The target was UPF0434 protein C427_3185, a small protein from Alteromonadales. Its binding site combined a short helix with neighboring loops, forming a largely nonpolar surface bordered by charged side chains.

Target sequence: MAFDKKLLDILACPVCKGKLLYQDKQAQLICKFDRMVYPIRENIPVLLESEAKHVSSEEMELLLKSNQS

Starting minibinder, 92 residues: QNPVNRARREFQRERRGLRRNIRGFFRNLRRIVRRLVNLLGSERIERFLTIFEIVVDKVLHKSADEIAEAMNIFMDVMLEEAEEVLRERQQQ

Co-folded model of the target and the binder:
């Protein structure tokens, strides 16, 4: 079962409640405000701060550039 | 007997009362979701507990129509995944 993109409209970052960005190739969700990367496992988002990767500003800029181009 | 169909019917019933009692709607829906998670005992379905609270928190102060739309999406996705868990167990 594939990740259902309709969930994006109703999800929010568990830390700041900001909009999440979806990266299809990497199967992950990004909060650019907190610089958090949340995994999608078995097509279901894992929206737990403890499971997220916190990235640098430079790394976040690269992630956003590759996702949007 | 199908617990997914039961949850779906209970959700539809609670949705009809949403405009009269928004807090009661969320309380009762939380109970429906937790019951389904407990009955299935699946880590995949358990992940929806966190997603449920995130969605509720996002739409809590929105209009009844917006709340219903968001909860329709949440329930549709969760119930489809729950049906897949049941199919996998029976046969599968």
């Amino acid at each position: 079962m594939a990740f259902d993109k309709k969930l994006l409209d109703i999800l929010a970052c568990p830390v700041c409640k900001g909009k999440l960005l979806y990266q299809d190739k990497q199967a992950q969700l990004i909060c650019k405000f907190d610089r958090m990367v949340y995994p999608i496992r078995e097509n279901i988002p894992v929206l737990l701060e403890s499971e997220a990767k916190h990235v640098s500003s430079e790394e976040m800029e690269l992630l956003l550039k590759s996702n949007q181009s | 007997q199908n617990p997914v169909n039961r949850a779906r019917r209970e959700f539809q019933r609670e949705r009809r009362g949403l405009r009269r009692n928004i807090r009661g709607f969320f309380r009762n829906l939380r109970r429906i979701v937790r019951r389904l998670v407990n009955l299935l005992g699946s880590e995949r379905i358990e992940r929806f507990l966190t997603i449920f609270e995130i969605v509720v928190d996002k739409v809590l102060h929105k209009s009844a129509d917006e709340i219903a739309e968001a909860m329709n999406i949440f329930m549709d996705v969760m119930l489809e995944e729950a049906e897949e868990v049941l199919r996998e167990r029976q046969q599968q």

All structures and effects on binding described here were predicted by computation, and none was measured in an experiment.

The starting binder met the target with its third and fourth helices. Changes always refer to binder residues, and target residues are identified as such. Each design was built from and compared with the reference, the best design up to that point.

## Design 1: Positions 47 and 58

R47->F + K58->V gave a large predicted loss. On helix 3, R47 had formed a salt bridge with target E42 and a hydrogen bond to the backbone of target R41, while K58 had hydrogen-bonded to the backbone of target D9 and L11. F47 packed against target I44, V46 and L48, but V58 only grazed target I10 and A12. The new nonpolar contacts apparently did not repay the lost polar ones.

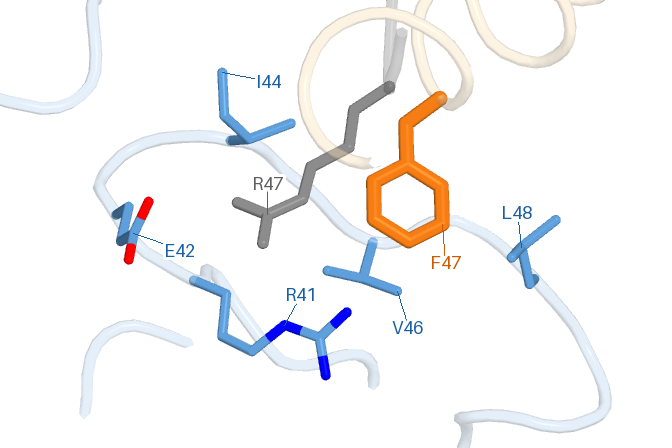
R47->F beside target R41, E42, I44, V46 and L48, with the old side chain in gray, the new one in orange and target residues in blue. Here and below, any dashes link polar atoms that lie close in one sampled model; some don't hold up in repeat predictions, and the text doesn't count them.

## Design 2: Position 73

I73->Y underperformed badly in silico. I73, on helix 4, had rested against target K6 and I10. The variant could not be placed reliably on the target, perhaps because tyrosine was too bulky for the space between the helices.

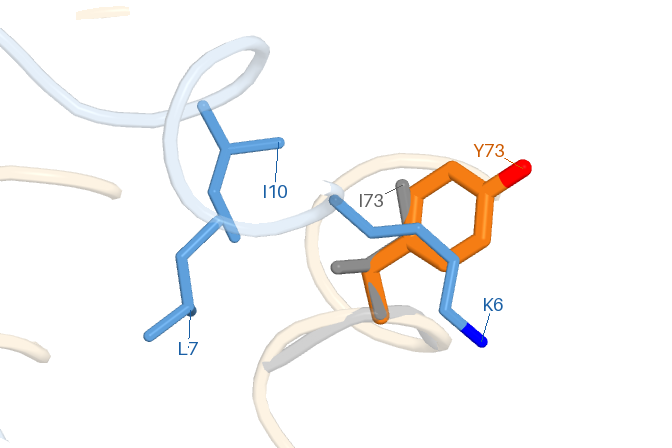
I73->Y near target K6, L7 and I10, with the variant laid onto the earlier pose.

## Design 3: Positions 47 and 58

The calculation disfavored R47->G + K58->M. Glycine gave up the arginine's polar bonds and kept only marginal contact with target I44. M58 lay against target L11, A12 and L47, but its side chain could not donate the lysine's hydrogen bonds. The binder shifted, and its R44 and F48 both left target I44.

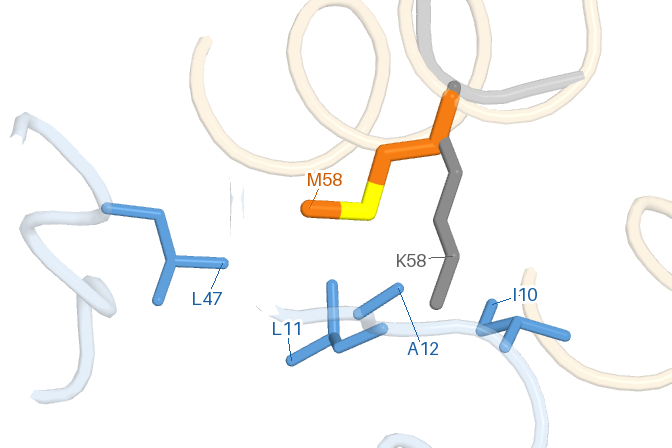
K58->M near target I10, L11, A12 and L47, with the old binder laid onto the new pose.

## Design 4: Position 58

K58->E was predicted to diminish binding. Glutamate found a salt bridge with target K17, but the backbone hydrogen bonds disappeared and the binder again shifted. Backbone carbonyls need a donor, which a carboxylate cannot supply, so the new ion pair was probably a poor exchange.

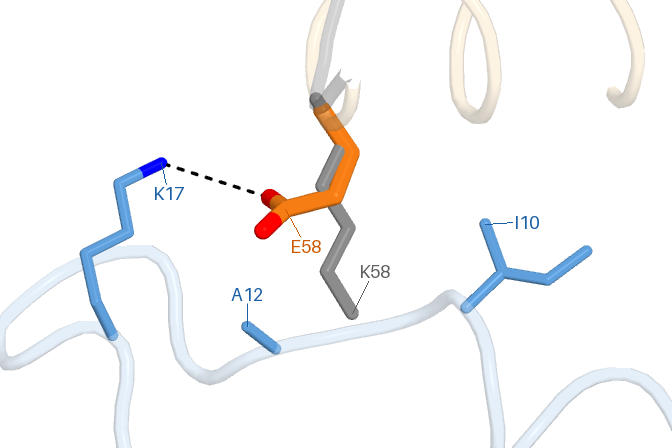
K58->E near target I10, A12 and K17, with the old binder laid onto the new pose.

## Design 5: Position 47

R47->W outperformed the reference in silico. Tryptophan gave up the arginine's salt bridge and hydrogen bond, kept its packing against target R41 and I44, and added target V46. Elsewhere, binder E46 reached target L48 and binder I73 reached target L7. The broad indole ring plausibly suited this nonpolar loop better than a charged group did. This design became the reference, carrying W47 forward.

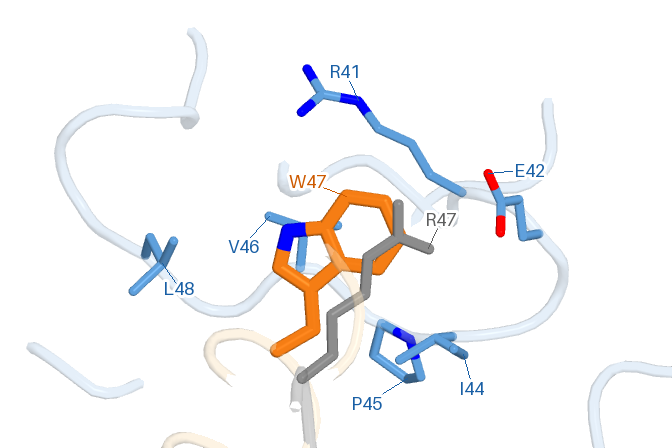
R47->W beside target R41, E42, I44, P45, V46 and L48.

## Design 6: Position 44

A large predicted loss followed R44->N. In the reference, this helix 3 arginine formed a salt bridge with target E42 and leaned on target I44. The variant had no dependable pose. Short, neutral asparagine presumably lacked both the reach and the charge for that role.

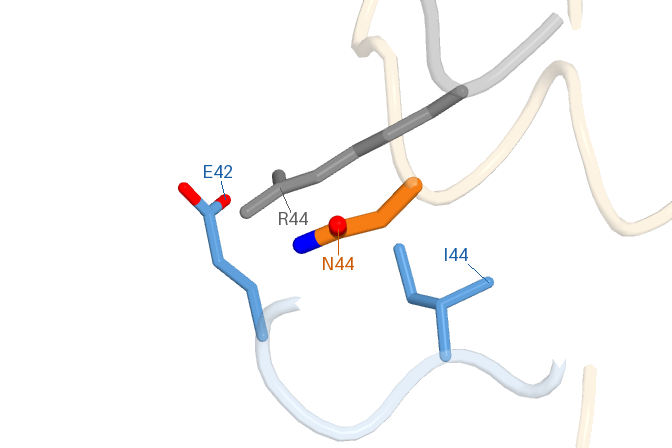
R44->N beside target E42 and I44.

## Design 7: Position 51

I51->V was computed to be highly unfavorable. I51, on helix 3, had packed against target P45, and with valine the binder's placement became uncertain. Since valine is only one carbon smaller, the result suggested that a close fit mattered here.

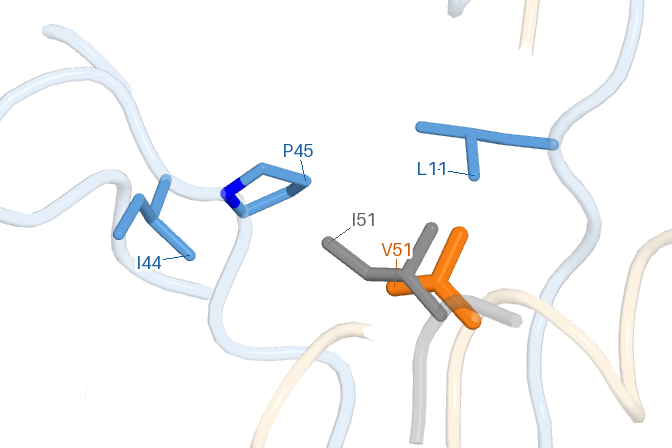
I51->V near target L11, I44 and P45.

## Design 8: Positions 22 and 71

I22->R + M71->F fell far below the reference in silico. Neither position, on helices 2 and 4 respectively, touched the target consistently before or after. Yet binder R44 lost its salt bridge with target E42, binder E46 left target L48, and W47 left target R41. Altered packing within the binder may have been responsible.

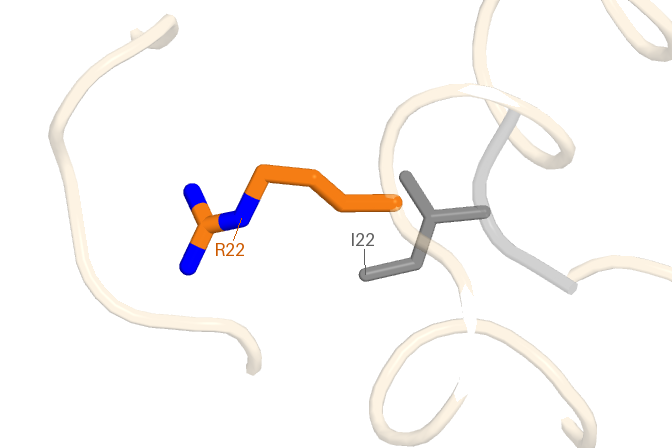
I22->R, with no target residue close enough to be drawn.

## Design 9: Positions 43 and 57

The calculation strongly disfavored E43->N + D57->E, both on helix 3. N43 removed a negative charge from the vicinity of target E42, which would ordinarily help. However, D57 had formed a salt bridge with target K17, which the longer E57 scarcely reached, and binder E46 lost target L48. Those losses may have outweighed any relief of repulsion.

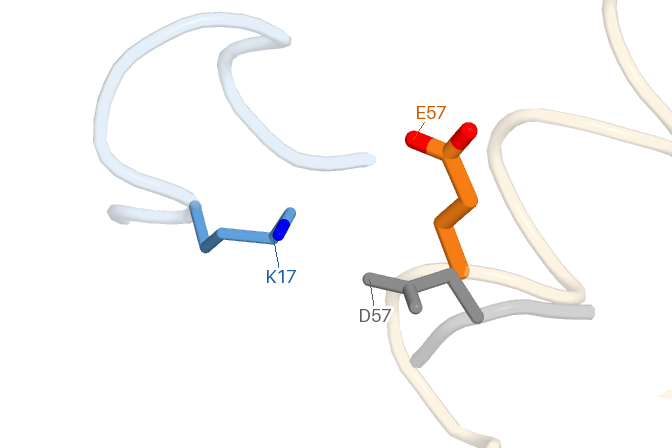
D57->E beside target K17.

## Design 10: Position 44

R44->H was predicted to diminish binding sharply. Histidine hydrogen-bonded to target E42 and packed against it, but the salt bridge and the contact with target I44 were gone. Binder E46, W47 and T50 also lost packing. As with asparagine, a shorter and mostly neutral side chain seemed unable to replace arginine.

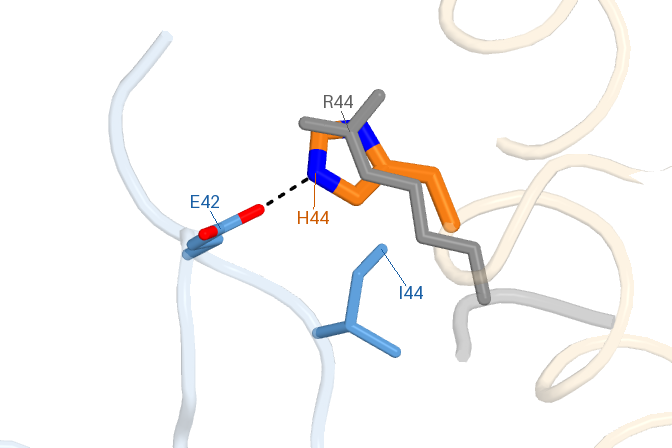
R44->H beside target E42 and I44.

## Design 11: Position 58

On its own, K58->V produced a large predicted loss. The hydrogen bonds to target D9 and L11 vanished, and valine merely brushed target I10 and A12. Binder E46 also left target L48. This supported the need for a long hydrogen-bond donor and suggested that F47 need not have caused the loss in design 1.

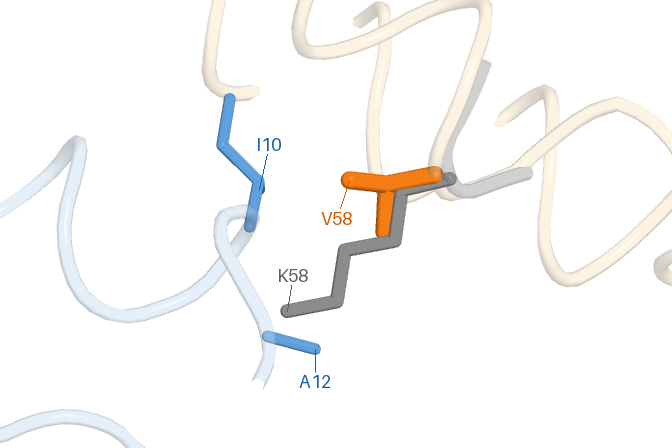
K58->V near target I10 and A12, with the old binder laid onto the new pose.

## Design 12: Positions 46 and 58

E46->Q + K58->E was computed to be very unfavorable. E46, on helix 3, had packed against target L48, and K58 had held the target backbone, but the variant yielded no trustworthy pose. Removing the lysine was a likely contributor, given design 4, although the effect of Q46 was not isolated.

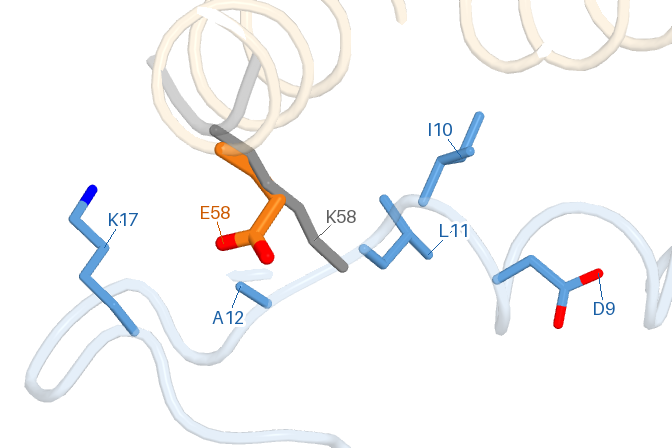
K58->E near target D9, I10, L11, A12 and K17.

## Design 13: Positions 46 and 81

E46->M + E81->L underperformed by a wide margin in silico. On helix 4, L81 packed against target I44, where E81 had made no lasting contact in the reference. M46, however, did not keep the contact with target L48, and binder A70 and I73 lost target I10 and L7, respectively. Added hydrophobicity apparently did not offset the lost packing.

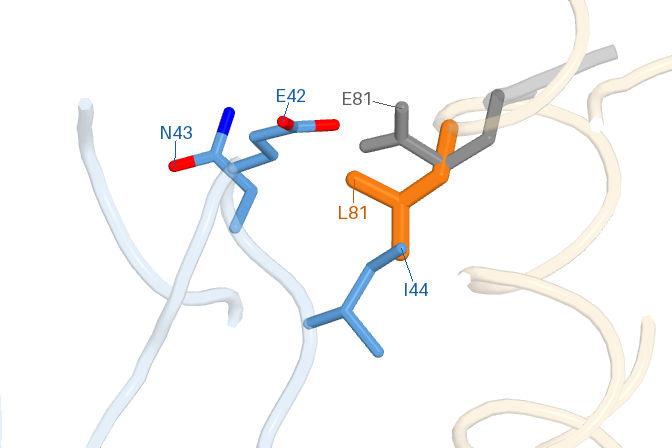
E81->L near target E42, N43 and I44.

## Design 14: Positions 46 and 48

E46->S + F48->M was heavily disfavored by the calculation. These helix 3 positions had packed against target L48 and I44, respectively, and neither replacement held a stable contact. Serine was probably too short, and flexible methionine may have been a poor substitute for a rigid ring, but their effects could not be separated.

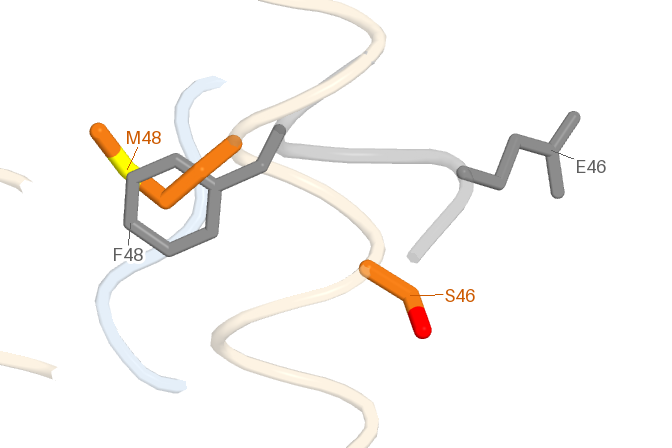
F48->M + E46->S, with the old binder laid onto the new pose and no target residue close enough to be drawn.

## Design 15: Positions 55 and 70

V55->I + A70->Y brought a large predicted loss. V55 on helix 3 and A70 on helix 4 had both packed against target I10. With both enlarged, no reliable pose emerged, possibly because too little room remained for that isoleucine.

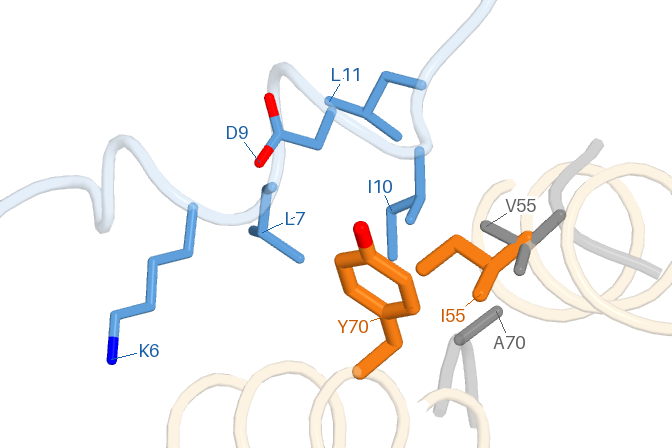
V55->I + A70->Y near target K6, L7, D9, I10 and L11.

## Design 16: Positions 22 and 81

I22->R + E81->D was predicted to boost binding. R22 made no consistent target contact, whereas D81 packed against target I44, which E81 had not done in the reference. Binder T50 also gained target L47. These contacts may have helped, although neither change was tested alone. The result also cast suspicion on M71->F in design 8. Both changes joined W47 in the new reference.

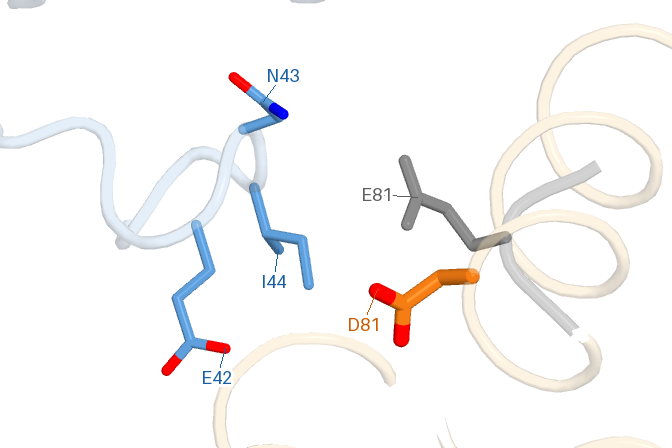
E81->D near target E42, N43 and I44.

## Design 17: Positions 36 and 88

L36->I + E88->R was computed to be favorable. Position 36, on helix 2, had no regular target contact with either side chain. On helix 4, R88 came just within reach of target E42, which E88 had not steadily contacted. Reversing the charge near that glutamate may have helped, but so faint a contact explained little. Both changes were kept.

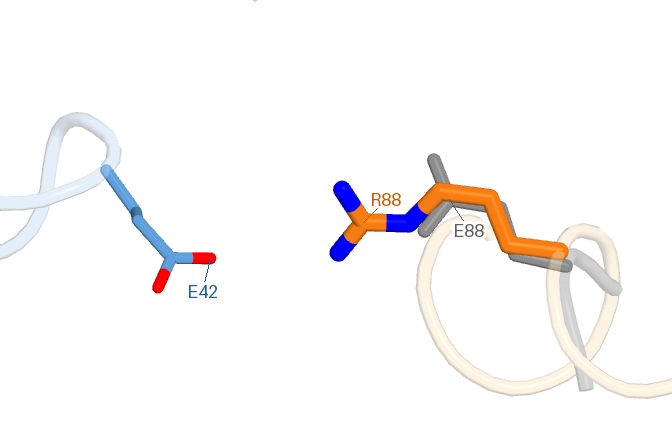
E88->R near target E42.

## What the target wanted

Design 17 was the best overall, combining I22->R + L36->I + R47->W + E81->D + E88->R. It far outperformed the starting binder in silico, and its interface was predicted with confidence.

Final sequence: QNPVNRARREFQRERRGLRRNRRGFFRNLRRIVRRIVNLLGSERIEWFLTIFEIVVDKVLHKSADEIAEAMNIFMDVMLEDAEEVLRRRQQQ

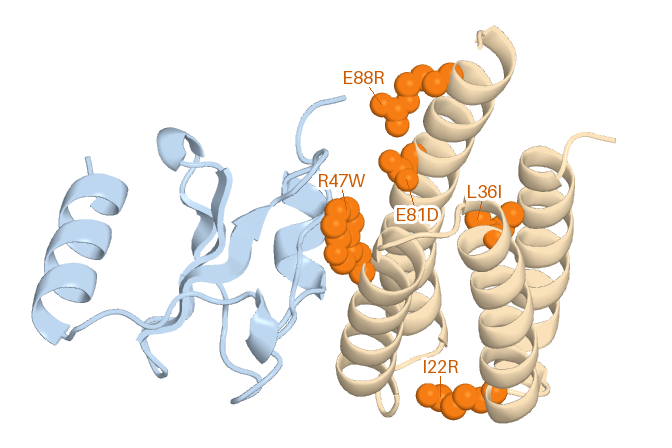
The whole final complex, with the target in pale blue, the binder in pale orange and side chains that differ from the start as orange spheres.

The predictions favored a closely fitted nonpolar interface with two long, positively charged anchors. Binder R44 paired with target E42, and binder K58 donated hydrogen bonds to the backbone of target D9 and L11. Every design that replaced either anchor was disfavored.

Along helix 3, the calculations favored a broad aromatic side chain, W47, over target R41, I44 and V46, and the full length of I51 against target P45. Binder F48 added packing on target I44, binder E46 and T50 on target L48, and binder I54 on target L11, A12, P14 and L47. Compact nonpolar side chains at binder V55, A70 and I73 surrounded target I10, while binder V77 covered target D4 and L7.

The predictions argued against shortening or neutralizing the anchors, trimming I51, and adding bulk around target I10. Designs that replaced binder E46, F48, D57 or M71 were also disfavored, though each carried a second change that left the cause uncertain.